# Side-chain replacements in a nanobody against a carrier domain-containing protein

The target is a carrier domain-containing protein from Mycobacteriales.

Target sequence: MNPAEFHELVVDETSLAIAVDDLKTPLDELPGWDSVYMLKLITAIEQRTGKPVSVSALLDARSLDDVRQAVAA

Starting nanobody (the binder), numbered sequentially along its chain: QVQLVESGGGLVQPGGSLRLSCAASGFTFSSALMTWVRQAPGKGPEWIAVINDSEGVNRTDSTKGRFTISRDNAKNTLYLQMTSLKPEDTALYYCAKFRRRSEGRGYRGPGTQVTVSS

Here is the predicted structure of the unmutated complex.
């Protein structure tokens, strides 16, 4: 999933007012972000892509772009 | 500071049941996104289940309907109820917390071994 597609998914699932460039912003600097949104995102990613998400990569993620990259292949 | 300690593993016969516990300390447990992961010998980690402040979700079809994640925020404890255990469930089971803020990392415990064999 490319950054533009992922950005649309994030906005759709969380309703956060973020730009594509915010995907690389550290999560603690991202207004409105809370780790509880992570479950919604993971579910939507797996439903949309049909691919598993690496749990190890998710535990280490520091930005939403890291979450995007945790998708296998 | 952050500490996660699993217990409740052991040797069990096929068809048996176990309840795993994960005692948590050093962070605000009630608001944390918590998860169970297992790793069998020679295999990569498998994401079993995840729970937020209100609901749990199974992450893998092979354990769906047999394993249930839950939490007790008053006791700072995460649970995994396992039933109808099979030899293929043999693995190291560990709990983990997701990063809540950029400071600190996601943390995982050392794990508890579950061995299903006759």
């Amino acid at each position: 999933m490319n950054p533009a597609e992922f950005h649309e998914l994030v906005v759709d699932e969380t309703s956060l007012a973020i730009a594509v460039d915010d995907l690389k912003t550290p999560l603690d600097e991202l207004p409105g972000w809370d780790s509880v949104y992570m479950l919604k995102l993971i579910t939507a990613i797996e439903q949309r892509t049909g691919k598993p998400v690496s749990v190890s990569a998710l535990l280490d993620a520091r930005s939403l772009d890291d979450v995007r990259q945790a998708v296998a292949a | 500071q952050v500490q996660l300690v699993e217990s409740g593993g052991g040797l069990v016969q096929p068809g048996g049941s176990l309840r795993l516990s994960c005692a948590a300390s050093g962070f605000t447990f009630s608001s944390a996104l918590m998860t169970w992961v297992r790793q069998a010998p020679g295999k990569g980690p498998e994401w079993i289940a995840v729970i937020n402040d209100s609901e749990g979700v199974n992450r893998t079809d092979s354990t769906k309907g047999r394993f249930t994640i839950s939490r007790d925020n008053a006791k700072n404890t995460l649970y995994l109820q396992m039933t109808s255990l099979k030899p293929e469930d043999t693995a190291l089971y560990y709990c983990a917390k997701f990063r809540r803020r950029s400071e600190g990392r996601g943390y995982r415990g050392p794990g508890t071994q579950v061995t299903v064999s006759s």

All structures here are computed models, and all binding outcomes are predicted from them rather than measured.

## Step 1: L33A, N52A, F98L

With L33A in CDR1, N52A in CDR2 and F98L in CDR3, predicted binding is weaker. In the starting binder, Leu33 rests against target Met38, Asn52 grazes target Leu39, and Phe98 lies against target Leu58 and Leu59. The variant cannot be placed reliably on the target. Smaller side chains may cost hydrophobic contact, but the three effects cannot be separated. The starting sequence remains the working design.

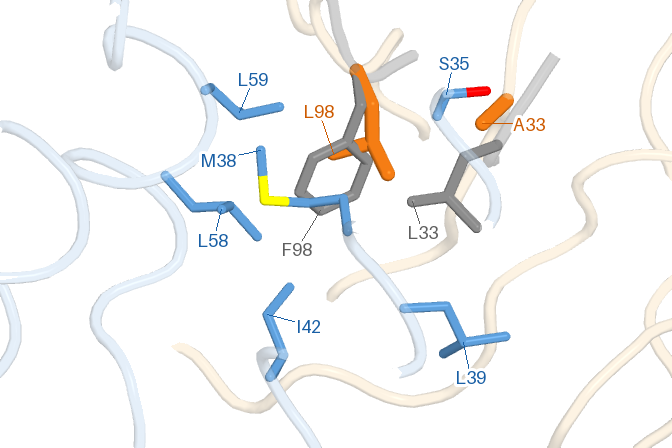
F98L and L33A, with old side chains in gray, new ones in orange, and target residues including Met38, Leu58 and Leu59 in blue. The close-ups each come from a single predicted structure, whose polar contacts are dashed; the text goes by what most predictions agree on, which may be fewer bonds.

## Step 2: A96W, F98W, R99E

The CDR3 replacements A96W, F98W and R99E together come out behind in the prediction. Binder Ala96 and Phe98 both touch target Leu59, while Arg99 hydrogen-bonds to the backbone of target Ala61 and lies against target Arg62. Glutamate would remove that pairing of like charges, but two tryptophans may crowd the neighboring patch. No dependable model of the complex emerges to check either idea.

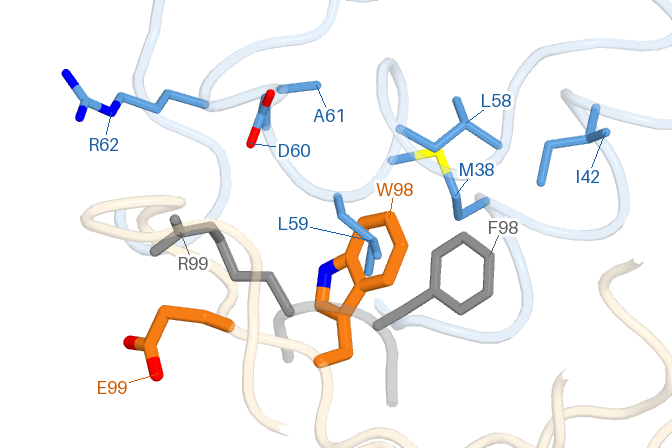
F98W and R99E near target Leu58, Leu59, Ala61 and Arg62.

## Step 3: F98I

F98I alone is predicted to be deleterious. The binder gives up the ring that meets target Leu58 and Leu59, and its placement becomes uncertain. Isoleucine is also hydrophobic, but shorter and branched near the backbone, so this patch probably favors the reach and flat shape of phenylalanine.

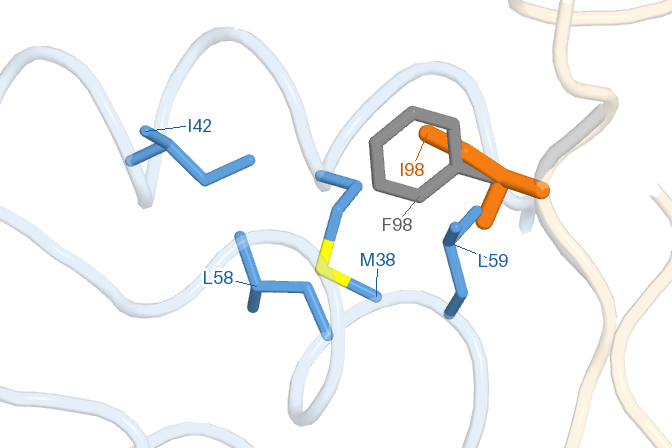
F98I laid onto the earlier design's pose, beside target Met38, Ile42, Leu58 and Leu59.

## Step 4: S31N, E55G, R105K

Predicted affinity is much higher with S31N, E55G and R105K, one in each CDR. The old side chains only brush target Ser35, Leu39 and Asp60, respectively. Afterward, binder Asn31 and Gly55 have no lasting contact, and Lys105 still just reaches Asp60.

The larger change is a shift of the whole binder. Its Leu33 moves from target Met38 to Ser35, and its framework Pro45 takes over from Val37 against target Val55. Binder Trp47 gains target Leu59, while binder Val57 leaves target Leu39. The benefit may come from this reseating, though no single replacement can be credited. All three enter the working design.

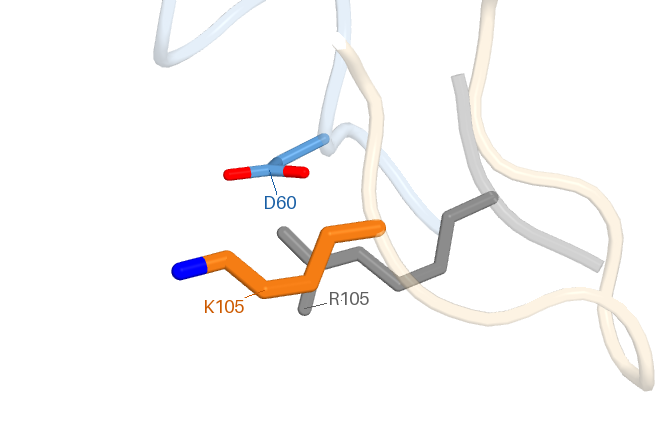
R105K beside target Asp60.

## Step 5: F98I

Made in the new working design, F98I gives much weaker predicted binding. Binder Phe98 now lies against target Met38 and Leu59, and with isoleucine no trustworthy arrangement is found. The ring appears to matter in the shifted pose too, and it stays.

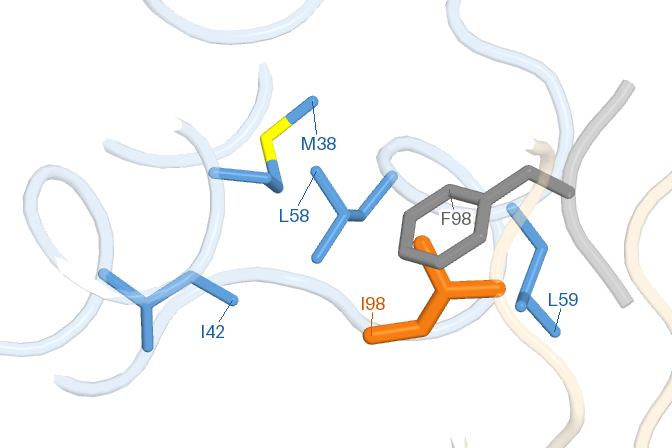
F98I among target Met38, Ile42, Leu58 and Leu59.

## Step 6: L33A

With L33A, the binder is predicted to bind much more tightly. Its Leu33 presses on target Ser35, whereas alanine only skims that residue, and binder Asn52 gains packing against target Asp34. Removing bulk opposite a small polar residue plausibly lets CDR2 settle closer. Ala33 joins the working design.

This replacement was also part of step 1, with other changes and an earlier pose. A losing combination does not condemn each of its members.

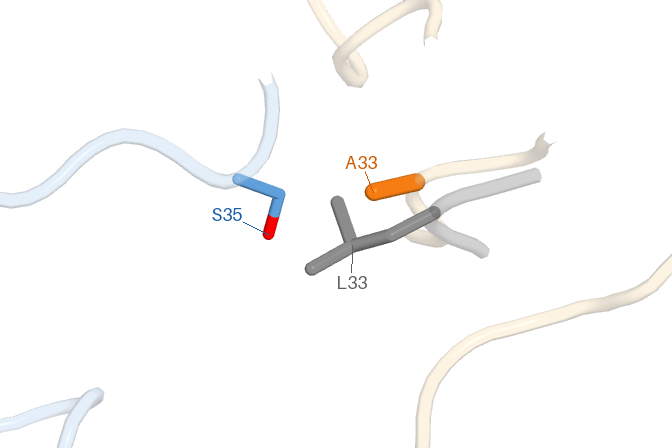
L33A beside target Ser35.

## Step 7: G56F

G56F, in CDR2, is predicted to be neutral. Glycine and phenylalanine alike make only glancing contact with target Val36. A hydrophobic ring generally helps when it becomes buried, and this one seems to find nowhere to go. The working design keeps Gly56.

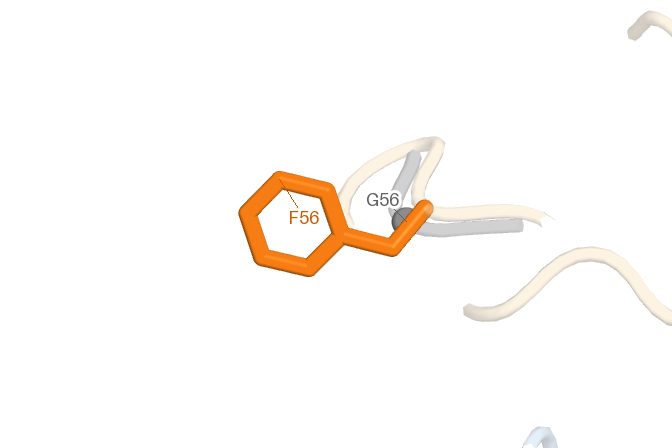
G56F, with no target residue close enough to be drawn.

## Step 8: R59I, A96D, K105I

Combining R59I, A96D and K105I makes predicted affinity much lower. Binder Arg59 and Lys105 are marginal contacts, near target Leu39 and Asp60, but binder Ala96 sits directly against target Leu59. Burying aspartate's charge against leucine is a likely cost. That remains an inference, since the variant has three changes and no reliable pose.

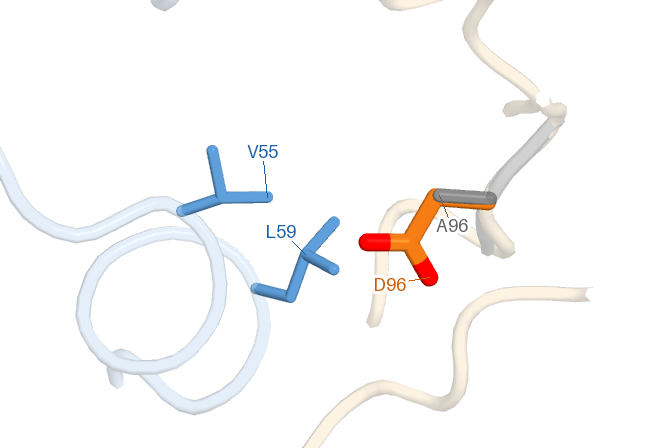
A96D laid onto the earlier design's pose, near target Val55 and Leu59.

## Step 9: G104W

G104W, in CDR3, comes out far behind in the prediction. Binder Gly104 lightly touches target Arg62. Tryptophan finds no consistent partner, and the binder adopts a different pose. So faint a lost contact hardly explains the result, and the large ring may instead disturb the loop.

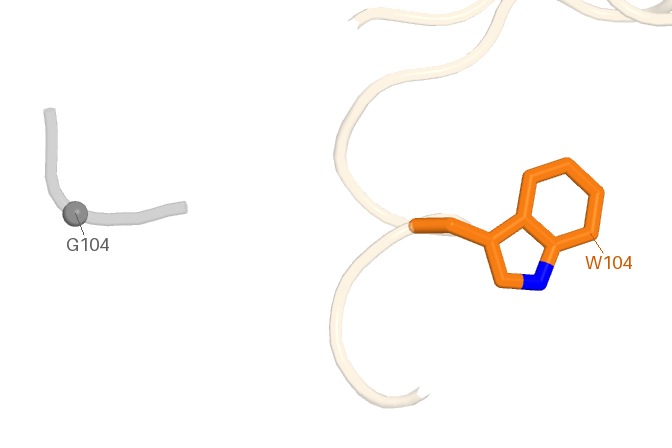
G104W with the old binder laid onto the new pose and no target residue near enough to draw.

## Step 10: N52I, R100N

Predicted binding is much weaker after N52I and R100N. Binder Asn52 hydrogen-bonds to target Asp34 and nestles against Asp34 and Val36. Isoleucine keeps that packing and adds target Ser35, but its side chain cannot make the bond. Binder position 100 stays at the fringe of target Asp28, and binder Arg99 gains a salt bridge to target Asp60. Leaving Asp34 beside a nonpolar group may outweigh these gains, although R100N could contribute.

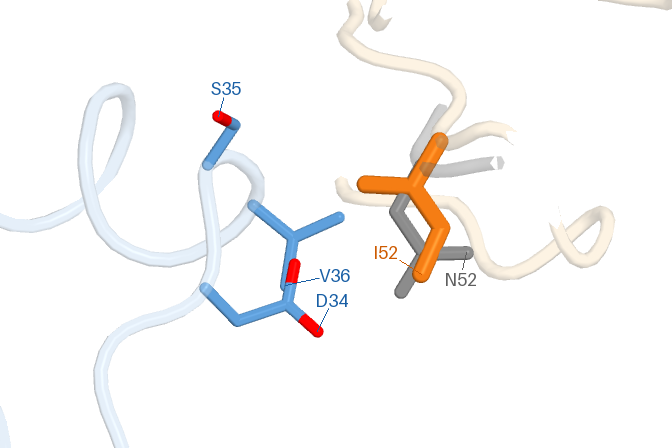
N52I beside target Asp34, Ser35 and Val36.

## Step 11: N58L, G104P

N58L and G104P together are predicted to be beneficial. In CDR2, Asn58 hydrogen-bonds to the backbone of target Val36 and contacts Val36 and Leu39. Leucine gives up the bond, keeps both neighbors and reaches target Lys40, whose long aliphatic stem can also suit a nonpolar partner.

Binder Pro104 loses glycine's faint contact with target Arg62 but might stiffen CDR3. Either replacement could account for the gain, and both pass into the working design.

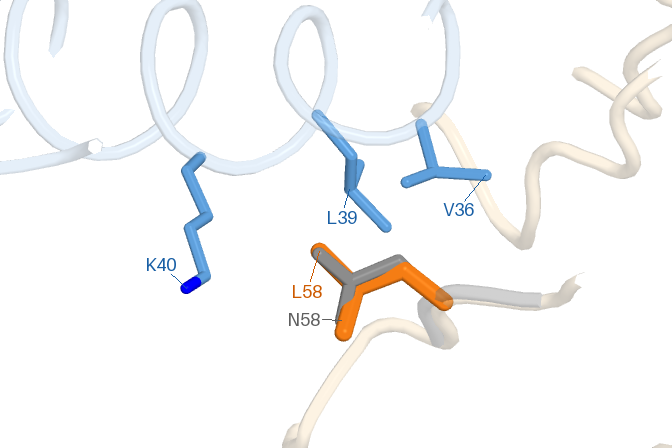
N58L with target Val36, Leu39 and Lys40.

## Step 12: F98I, R100F, Y107K

The variant carrying F98I, R100F and Y107K is predicted to bind much more weakly. Binder Ile98 loses target Met38 and scarcely reaches Leu59, and Lys107 loses tyrosine's light touch on that same leucine. Binder Phe100 does gain packing against target Trp33 and Ser35.

Elsewhere, the binder loses Asn52's packing on target Asp34, Arg101's salt bridge to target Glu29, and Gly106's backbone hydrogen bond to target Asp60. A new aromatic contact apparently cannot make up for this wider loosening.

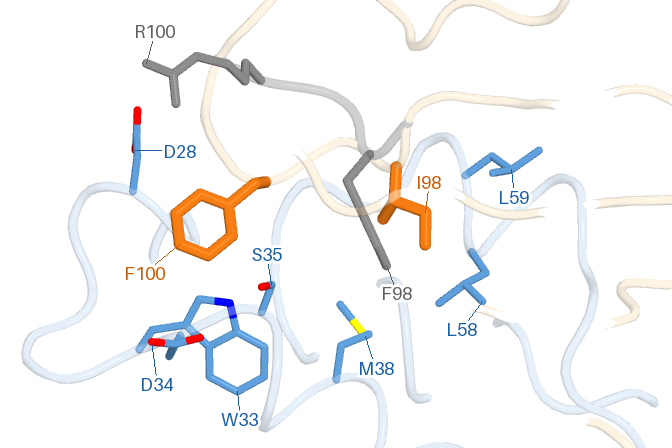
F98I and R100F near target Trp33, Ser35, Met38 and Leu59.

## Step 13: A33P, R59L, R99G

A33P, R59L and R99G lower the predicted affinity. Binder Gly99 keeps the backbone hydrogen bond to target Leu59 but loses arginine's packing against target Asp60 and Arg62. Binder Pro33 presses on target Ser35 and Asn52 loses its packing on target Asp34, echoing the arrangement before step 6. Binder position 59 remains peripheral. New contacts from binder Thr60 to target Leu39, and a salt bridge from binder Arg100 to target Asp28, seem insufficient to compensate.

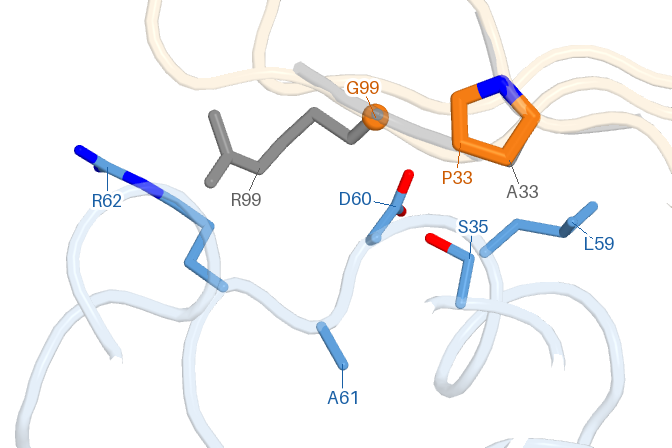
R99G and A33P with target Ser35, Leu59, Asp60 and Arg62.

## Step 14: V50L, K97F

The pair V50L and K97F is predicted to be strongly deleterious. In CDR2, Leu50 keeps valine's contact with target Val36 and adds Ser35, while CDR3 position 97 only grazes target Leu59 either way. Binder Trp47 gains target Leu39 and Phe98 gains target Leu58, but Asn52 no longer packs against target Asp34. These contacts do not readily explain so large a drop.

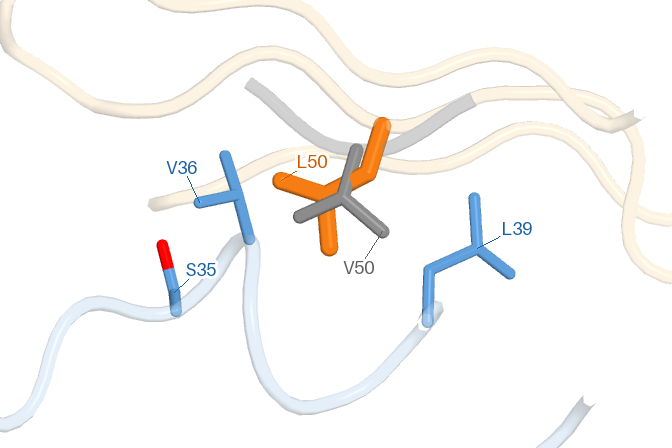
V50L near target Ser35, Val36 and Leu39.

## Step 15: N52L, R59W, R99D

With N52L, R59W and R99D, predicted binding is much weaker, and the complex cannot be modeled with confidence. Binder Leu52 cannot supply asparagine's hydrogen bond to target Asp34, and Trp59 adds bulk at a marginal contact with target Leu39. Binder Asp99 would put negative charge where arginine lay against target Asp60 and Arg62, perhaps repelling the former. Any of these could contribute.

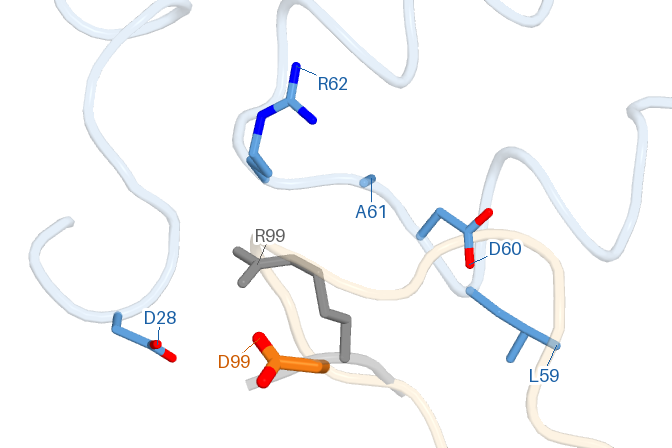
R99D laid onto the earlier design's pose, near target Asp28, Asp60 and Arg62.

## Step 16: V50Y, L58F, R99K

V50Y, L58F and R99K finish far behind the working design in the prediction. Binder Tyr50 hydrogen-bonds to target Ser35 and spreads across Val36, Met38 and Leu39, while binder Lys99 preserves arginine's contacts. Binder Trp47 and Thr60 also gain target Leu39.

However, binder Phe58 loses target Val36, and binder Asn52 and Arg101 lose packing on target Asp34 and Asp28, respectively. The larger rings may displace their neighbors, so added contact need not mean a better fit.

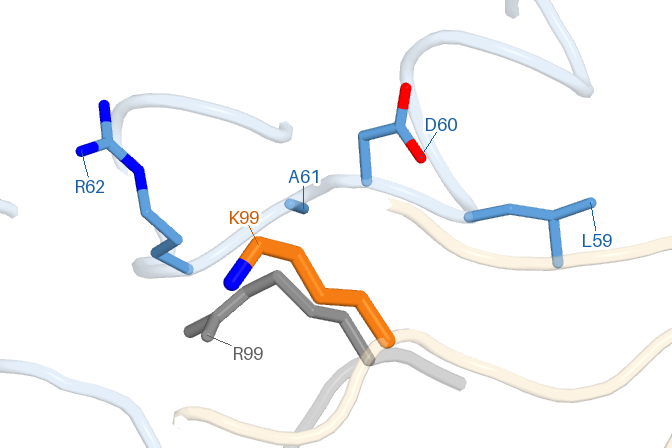
R99K beside target Leu59, Asp60, Ala61 and Arg62.

## Step 17: T35V, G106M

Predicted affinity is far lower with T35V and G106M. In CDR1, Thr35 only brushes target Leu59, whereas the backbone of CDR3 Gly106 hydrogen-bonds to target Asp60. The variant's position on the target is unresolved. Glycine may permit a close approach or backbone shape that methionine cannot, though T35V may share the cost.

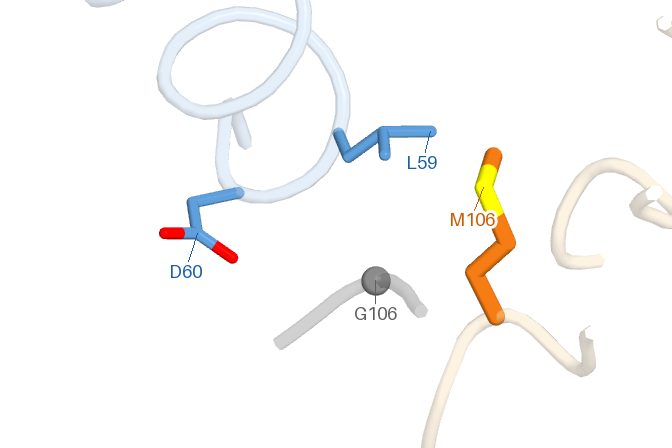
G106M near target Leu59 and Asp60.

## Step 18: N31S

N31S, which restores the starting residue, leaves predicted binding about the same. Neither side chain holds a steady contact with the target, suggesting that S31N contributed little in step 4. Binder Asn52 loses its packing on target Asp34 here too, so that loss alone is unlikely to explain the earlier drops. The working design keeps Asn31.

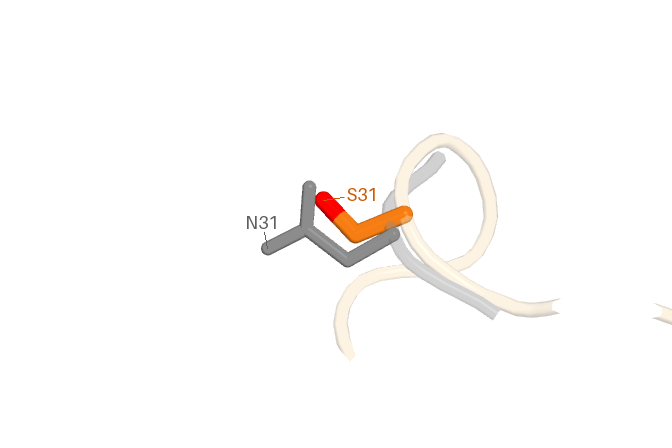
N31S, with no target residue within drawing range.

## Step 19: F98I, G106S

With F98I and G106S, the binder is predicted to bind far more weakly. The pair removes the ring lying against target Met38 and Leu59 and alters the glycine bonded to target Asp60, and no credible pose results. Given steps 3 and 5, F98I could suffice, so the effect of serine is unknown.

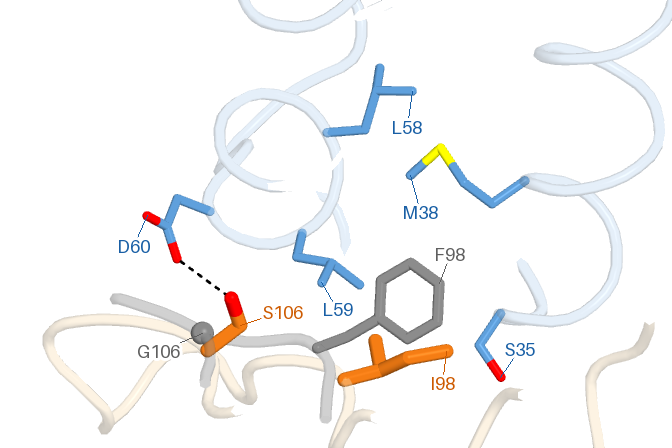
F98I and G106S with target Met38, Leu58, Leu59 and Asp60.

## What the target wants from a binder

The best design overall comes from step 11. It carries S31N, L33A, E55G, N58L, G104P and R105K, and its predicted binding is much stronger than that of the start.

Final sequence: QVQLVESGGGLVQPGGSLRLSCAASGFTFSNAAMTWVRQAPGKGPEWIAVINDSGGVLRTDSTKGRFTISRDNAKNTLYLQMTSLKPEDTALYYCAKFRRRSEPKGYRGPGTQVTVSS

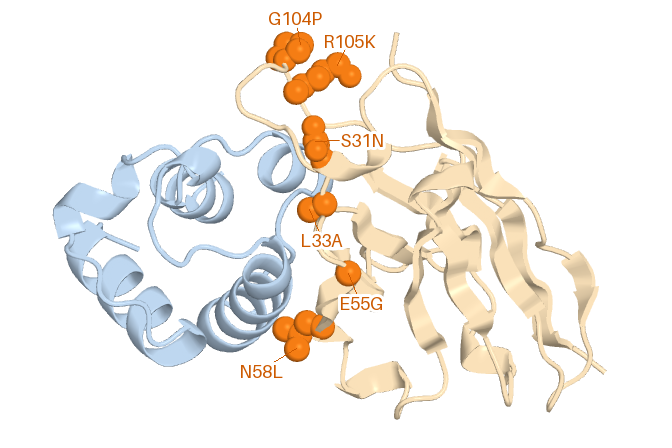
The whole final complex, with the target in pale blue, the binder in pale orange, and side chains that differ from the start as orange spheres.

The predictions favor a fitted hydrophobic surface over target Met38, Ile42, Val55, Leu58 and Leu59. The binder supplies it through framework Pro45 and Trp47, a small nonpolar Ala96, and Phe98. The evidence is clearest for Phe98, since every variant replacing it falls behind.

Along target Asp34 to Lys40, the favored binder has a small residue at 33, a hydrogen-bonding asparagine at 52, and moderate aliphatic side chains, valine at 50 and leucine at 58. At the polar edge, it keeps the backbone hydrogen bonds from Arg99 to target Leu59 and from Gly106 to target Asp60, plus the salt bridge from Arg101 to target Glu29.

The predictions disfavor leucine at binder position 33, isoleucine at 98 and tryptophan at 104. Less certainly, because these changes come in combinations, they disfavor extra bulk at 50, a nonpolar residue at 52, charge at 96 and a side chain at 106. Overall, they favor preserving this close fit over enlarging side chains to collect more contacts.